# Edits to a minibinder against glutaredoxin

Target, glutaredoxin: MPAIDIYTQPGCPYCIRAVRLLTQKGVPFNEINAPHGTPERAESTSRSGGRTTVPQIFIDNTPIGGCDDLMALERAGRLDTLLGKD

Starting binder: MIKLRGLEFTEEKFYKMVNFAIEMIKKGFNEDSFNIAFYRINLGEYSQREFEAGWELAEEILEKLKQ

The two are predicted to dock like this:
């Protein structure tokens, strides 16, 4: 199973949408609470190559991007393969 | 159409976003607060990447105005 990390914060609508999709896929993932000003947010920014917003999603340490990017993979029919489900 | 960071906006969409971000910065709010508040007002009309672009531009504008 691939290692899946998603950085989030409370109240973030894009985080809610991204977490919902991953939950619907039924795969284990690591949700990392990363409010503004925390070391976890700094980690998200560093791993994403400078993106300051959440969510930021990583699969096997590969930056996937944010909510828009995750949804685009799903629309293209590529997300299940990346999650190890096919 | 106004282009910012590879994104295209109508003038209405662009100024609505940037003006709201500027006012949020002036009031001492952070980017996360902007994203949550602006998302609720616009019912998801803007993407996560659009929010990033708008906030960064607002910061740049305010920094230039200090000089």
């Amino acid at each position: 199973m691939p290692a899946i990390d998603i950085y989030t914060q409370p109240g973030c609508p894009y985080c809610i949408r991204a977490v919902r999709l991953l939950t619907q896929k039924g795969v284990p993932f690591n949700e990392i609470n990363a409010p503004h000003g925390t070391p976890e947010r700094a980690e998200s920014t560093s791993r994403s190559g400078g993106r300051t917003t959440v969510p930021q999603i990583f699969i096997d340490n590969t930056p996937i991007g944010g909510c828009d990017d995750l949804m685009a993979l799903e629309r293209a029919g590529r997300l299940d393969t990346l999650l190890g489900k096919d | 159409m106004i282009k910012l960071r590879g994104l295209e906006f109508t003038e209405e969409k662009f100024y609505k976003m940037v003006n709201f971000a500027i006012e949020m910065i002036k009031k001492g709010f952070n980017e996360d607060s902007f994203n949550i508040a602006f998302y609720r007002i616009n019912l998801g009309e803007y993407s996560q990447r659009e929010f990033e672009a708008g906030w960064e531009l607002a910061e740049e504008i305010l920094e230039k105005l200090k000089q």

All structures were computer models, and the effects on binding were predicted from their interfaces rather than measured.

1. E31R+S47T was expected to reduce affinity sharply relative to the starting design. Binder Glu31, in helix 2, had hydrogen-bonded to target Thr52 and rested against Thr53, while loop residue Ser47 had only grazed target Tyr14 and Asp68. The variant could not be placed reliably on the target. The charge reversal at position 31 was a plausible but untested cause, and the starting design was kept.

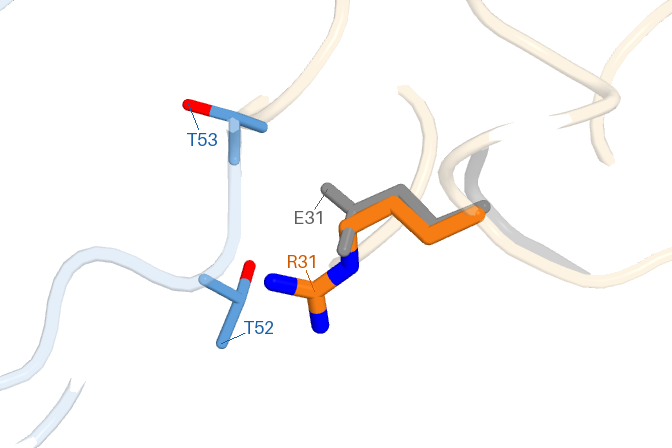
E31R overlaid on the earlier design's pose near target Thr52 and Thr53, with the old side chain gray, the new one orange and target residues blue. Dashes in these pictures mark polar contacts in a single prediction; some don't hold up in repeat predictions, and the text doesn't count them.

2. N35M+R40Y, both in helix 2, was expected to enhance affinity. Binder Asn35 had only brushed target Thr53, whereas Met35 lay against target Tyr14, a good partner for a flexible nonpolar chain. Binder Arg40 had made no lasting contact, and Tyr40 lightly touched target Gly11 and Pro13. Binder Ser47 also gained a hydrogen bond to target Asp68. Better nonpolar coverage may have explained the gain, and both edits were carried forward.

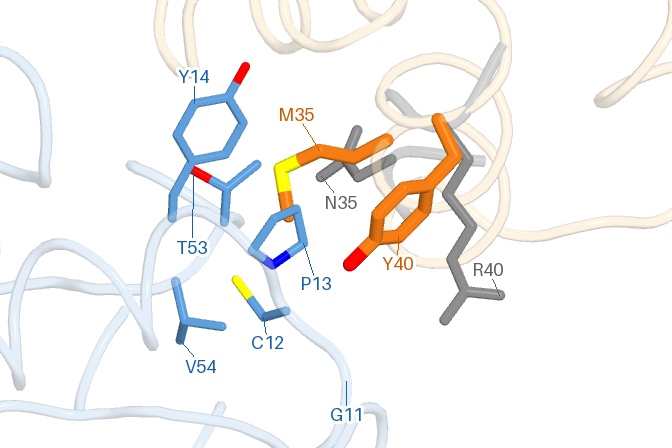
N35M+R40Y beside target Gly11, Pro13, Tyr14 and Thr53.

3. For Y39F+Y40V, affinity was expected to fall below that of the best design so far. Binder Phe39 still lay against target Pro13, Tyr14 and Arg17, but lacked the hydroxyl with which Tyr39 had hydrogen-bonded to Arg17. The shorter Val40 lost the light contact with target Gly11 and Pro13. Either loss in helix 2 could have mattered, and both tyrosines were retained.

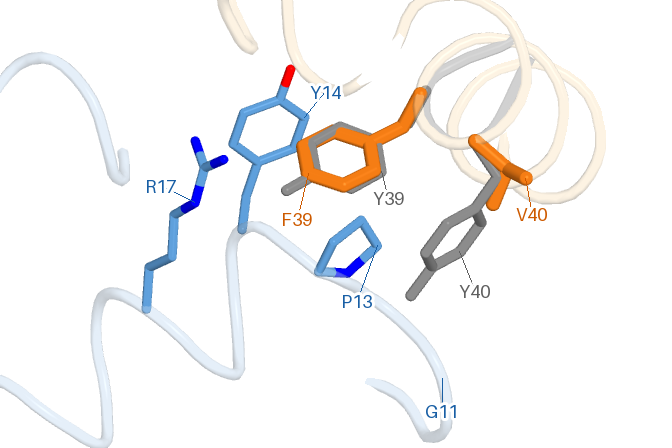
Y39F+Y40V with target Gly11, Pro13, Tyr14 and Arg17.

4. K3T+L43E was expected to leave affinity essentially unchanged. Binder position 3, in the first strand, and position 43, in a loop, made no persistent contact with the target before or after the edits, which fitted the neutral result. Neither edit was adopted.

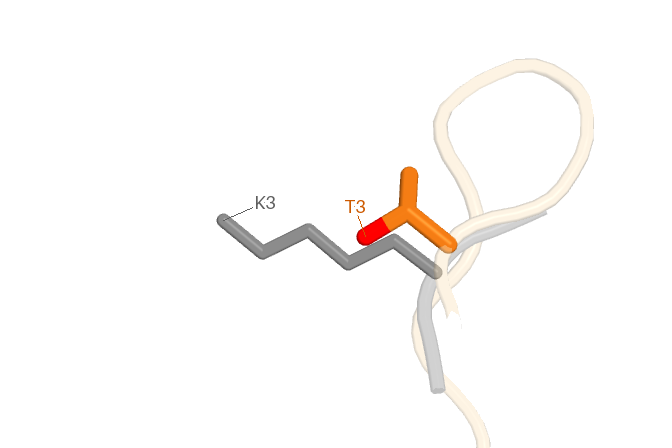
K3T, with no target residue near enough to be drawn.

5. With Q48P+F51Q, a large reduction in affinity was expected. Binder Gln48, in helix 3, had lain against target Tyr14 and hydrogen-bonded to Thr53 and to the backbone of Val54, Pro55 and Cys67, while its own backbone bonded to Asp68. Binder Phe51 had also leaned on target Tyr14. No dependable binding arrangement emerged, and the variant was dropped. Proline has neither a side-chain amide nor a backbone NH, so loss of this network was a likely contributor.

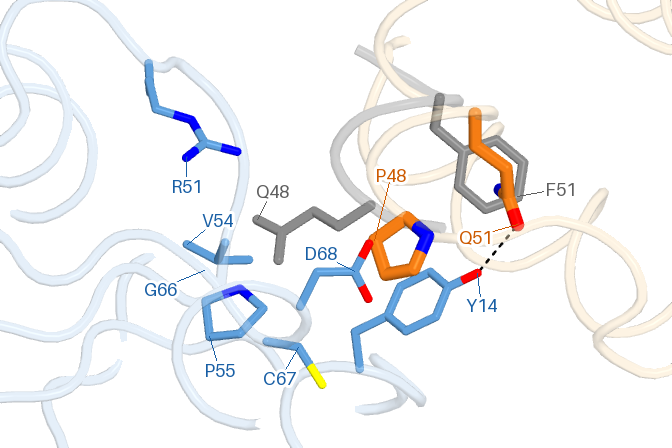
Q48P+F51Q among target Tyr14, Val54, Pro55, Cys67 and Asp68.

6. D32A+M35V was expected to reduce affinity greatly and was not kept. In helix 2, binder Asp32 had formed a salt bridge with target Arg41 and contacted Gln9, and binder Met35 had reached target Tyr14. The variant's position on the target was uncertain. Alanine cannot pair with arginine, and valine is shorter than methionine, so both contacts may have suffered.

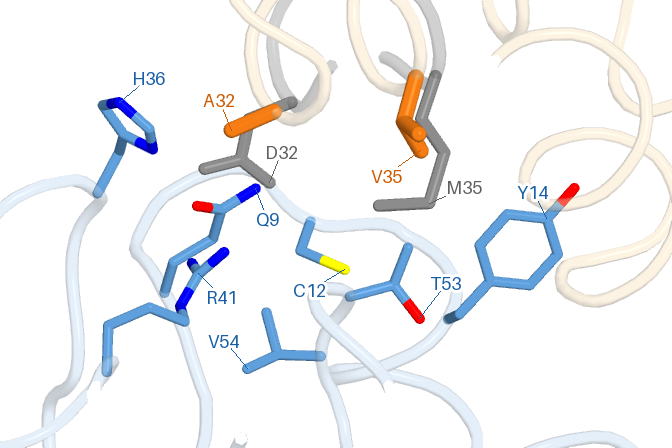
D32A+M35V near target Gln9, Tyr14 and Arg41.

7. A steep loss of affinity was expected from D32I+R49E. Isoleucine removed the charge with which binder Asp32 had paired with target Arg41. Binder Arg49, in helix 3, had lain against the like-charged target Arg51, but had also formed a salt bridge with Asp69 and a backbone hydrogen bond to Asp68. Glutamate there might have suited target Arg51 while repelling the aspartates. The model did not settle on a bound arrangement, and the edits were discarded.

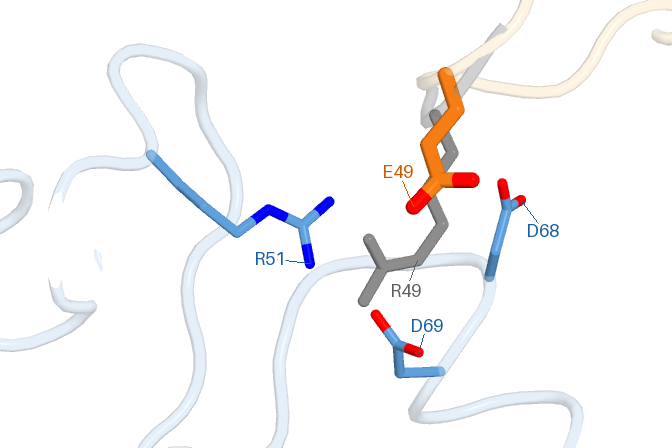
R49E beside target Arg51, Asp68 and Asp69.

8. F29E+F51S was expected to enhance affinity substantially. Binder position 29, in a loop, had no regular target contact with either residue. In helix 3, Ser51 replaced the nonpolar contact of Phe51 with a hydrogen bond to target Tyr14. Binder Ile36 gained contact with target Pro13, and binder Ser47 and Arg49 settled against target Asp68, although Ser47 lost its hydrogen bond there. A small polar residue may have let the binder seat more closely, but a contribution from Glu29 could not be excluded. This variant became the best design so far.

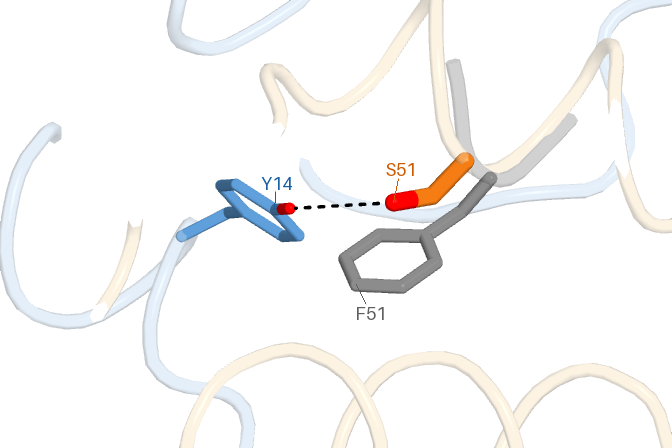
F51S next to target Tyr14.

9. R49V+E52D was expected to reduce affinity severely. Binder Arg49 had rested against target Arg51 and Asp68. Binder Glu52, also in helix 3, had formed a salt bridge with target Arg51 and had both touched and hydrogen-bonded to Thr53. The variant yielded no trustworthy complex and was set aside. Aspartate kept the charge but, like valine, shortened the side chain, suggesting that reach mattered here.

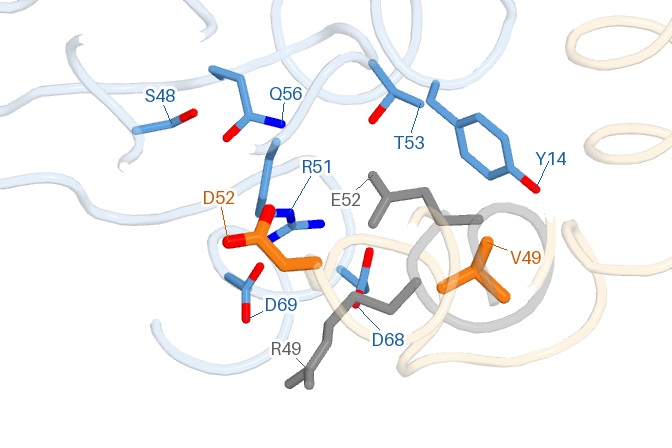
R49V+E52D overlaid on the earlier design's pose, near target Arg51, Thr53, Asp68 and Asp69.

10. Lower affinity was expected for S51L+K64I. Binder Leu51 touched target Tyr14 without the hydrogen bond that serine had made, and binder Ile36 lost its contact with target Pro13. Binder position 64, further along helix 3, made no sustained contact in either form. This partial reversal of the changes seen in variant 8 supported a preference for a small polar residue at position 51, and Ser51 stayed.

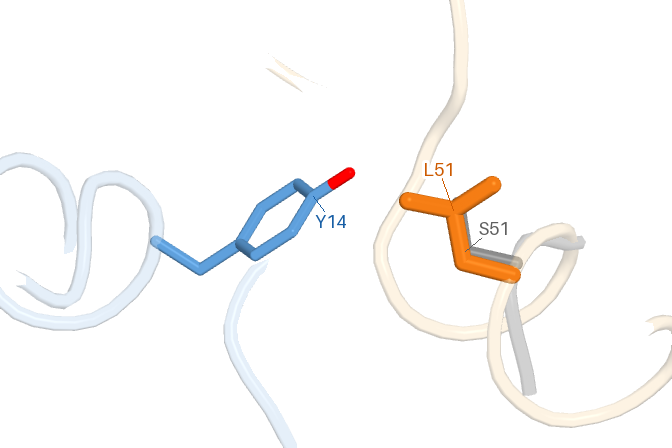
S51L next to target Tyr14.

11. D32N+R49A was expected to reduce affinity markedly. Asparagine resembled binder Asp32 in shape but could not form its salt bridge to target Arg41, and alanine lacked the long chain that binder Arg49 had laid against target Arg51 and Asp68. The binding geometry was left unresolved, so neither explanation could be checked, and the variant was rejected.

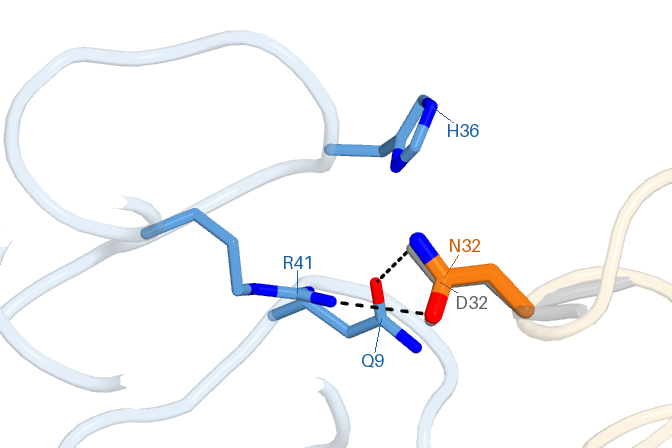
D32N with target Gln9, His36 and Arg41.

12. Affinity was expected to drop heavily with R49E+E52Q. The edits put a negative charge at binder position 49, which had adjoined target Asp68, and neutralized binder Glu52, the salt-bridge partner of target Arg51. No reliable placement was obtained. Moving the acid from position 52 to 49 apparently did not preserve the interface, and neither edit was retained.

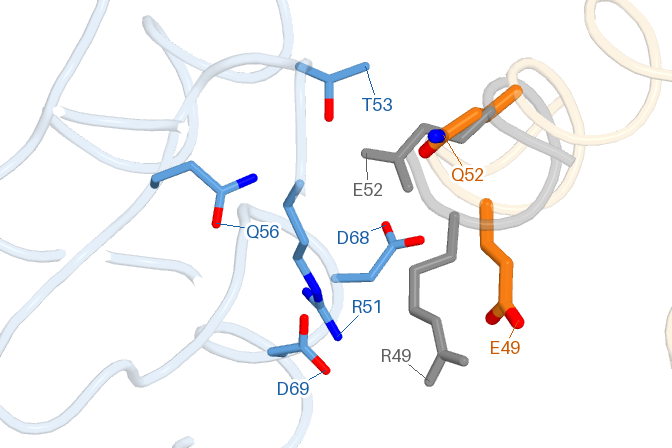
R49E+E52Q near target Arg51, Thr53, Asp68 and Asp69.

13. For D32P+E52G, the expected reduction in affinity was large. The edits removed the binder's acidic partners for target Arg41 and Arg51, along with the side-chain hydrogen bond from binder Glu52 to target Thr53. Proline and glycine also tend to destabilize helices. The variant could not be docked with confidence, possibly for both reasons, and was not pursued.

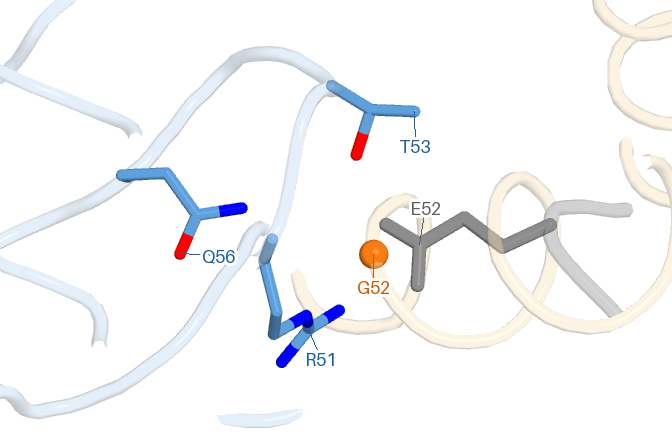
E52G overlaid on the earlier design's pose, near target Arg51, Thr53 and Gln56.

14. Q48G+R49W was expected to reduce affinity by a wide margin. Glycine removed the amide through which binder Gln48 had bonded to target Thr53 and the nearby backbone, while tryptophan put a bulky ring where binder Arg49 had met target Arg51 and Asp68. The modelled complex was unreliable and the variant was dropped. As in variant 5, loss of the glutamine was a plausible cause but was not tested alone.

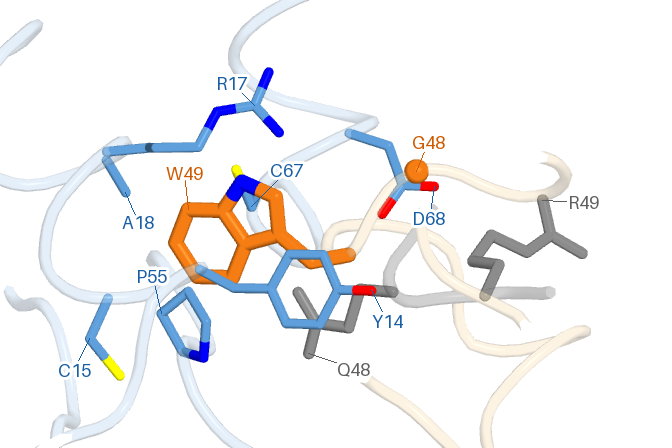
Q48G+R49W overlaid on the earlier design's pose, near target Tyr14, Pro55, Cys67 and Asp68.

15. With E31L+M35Y, affinity was expected to be greatly reduced. Binder Leu31 lay against target Thr52 and Thr53 but lost the hydrogen bond from Glu31 to Thr52. Binder Tyr35 kept the methionine's contacts with target Tyr14 and Thr53, reached Cys12 and hydrogen-bonded to the backbone of Val54. Binder Asp32 gained a hydrogen bond to the backbone of target His36, and binder Glu52 pressed against target Arg51. The lost bond or the ring's bulk may have been costly, but the contacts did not account for so large a decline. Glu31 and Met35 were kept.

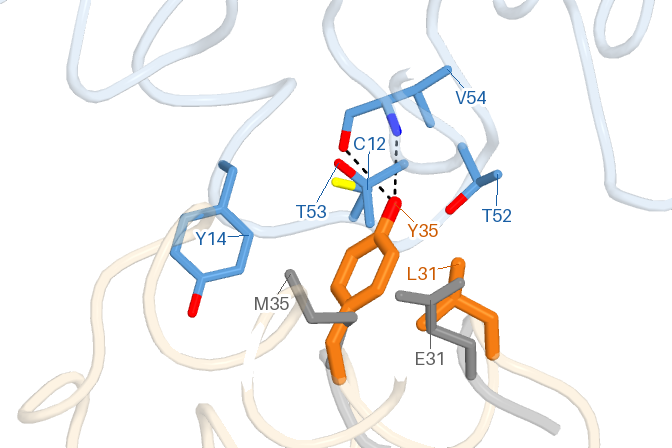
E31L+M35Y with target Cys12, Tyr14, Thr52, Thr53 and Val54.

16. E31Y+D32L was expected to reduce affinity strongly. It replaced the neighboring binder acids that had hydrogen-bonded to target Thr52 and paired with target Arg41. The variant found no well-defined position on the target and was discarded. Uncharged, largely hydrophobic side chains were probably a poor match for this polar patch.

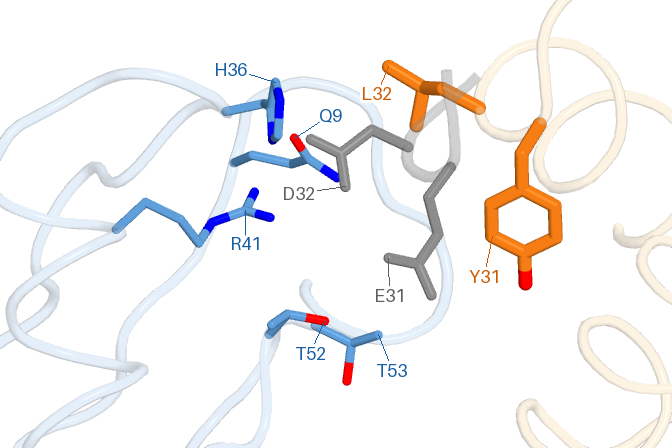
E31Y+D32L near target Gln9, Arg41, Thr52 and Thr53.

17. A major reduction in affinity was expected for E23A+I41P. Neither binder position 23, in helix 1, nor position 41, in helix 2, held a stable target contact before or after. Binder Ile36 lost contact with target Pro13, while binder Glu52 came to rest against target Arg51. These small shifts explained little, although proline may have distorted helix 2, which carried much of the interface. The edits were not adopted.

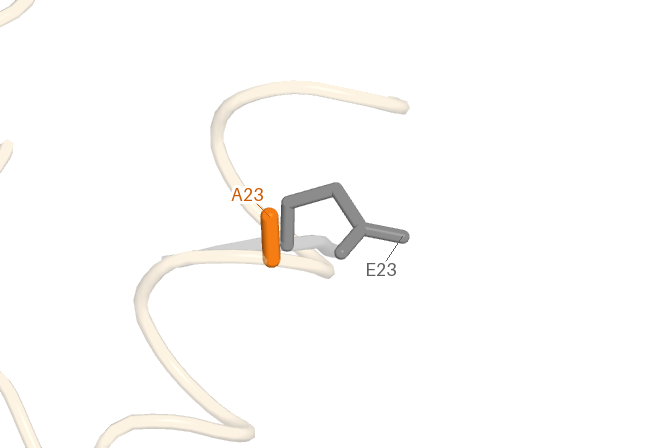
E23A, with no target residue within drawing range.

The best design overall was variant 8, which carried F29E+N35M+R40Y+F51S. It had a confidently modelled interface and was expected to have much higher affinity than the starting design.

Final binder: MIKLRGLEFTEEKFYKMVNFAIEMIKKGENEDSFMIAFYYINLGEYSQRESEAGWELAEEILEKLKQ

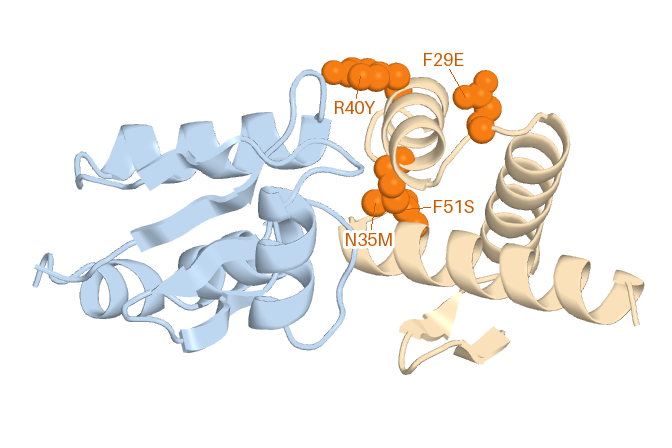
The final complex, with the target pale blue, the binder pale orange and side chains that differ from the start shown as orange spheres.

The predictions favored nonpolar and aromatic side chains from binder helix 2 over the target stretch from Gly11 to Tyr14: Met35 against Tyr14, Ile36 against Gly11, Cys12 and Pro13, Tyr39 against Pro13, Tyr14 and Arg17, and Tyr40 against Pro13. Target Tyr14 also made hydrogen bonds with the backbone of binder Tyr46 and Ser47 and with Ser51, where a small polar residue appeared preferable to a bulky hydrophobic one.

Around this patch, the predictions favored keeping binder Gln48 for its bonds to target Thr53 and the adjacent backbone, and acids at binder positions 31, 32 and 52 to meet target Thr52, Arg41 and Arg51, respectively. They also favored the long binder Arg49 beside target Asp68, despite the like charge of target Arg51. They disfavored variants that shortened, neutralized or reversed these polar side chains, enlarged Met35, or put proline or glycine in the binding helices. Because every variant combined edits, these preferences for individual positions remained inferences.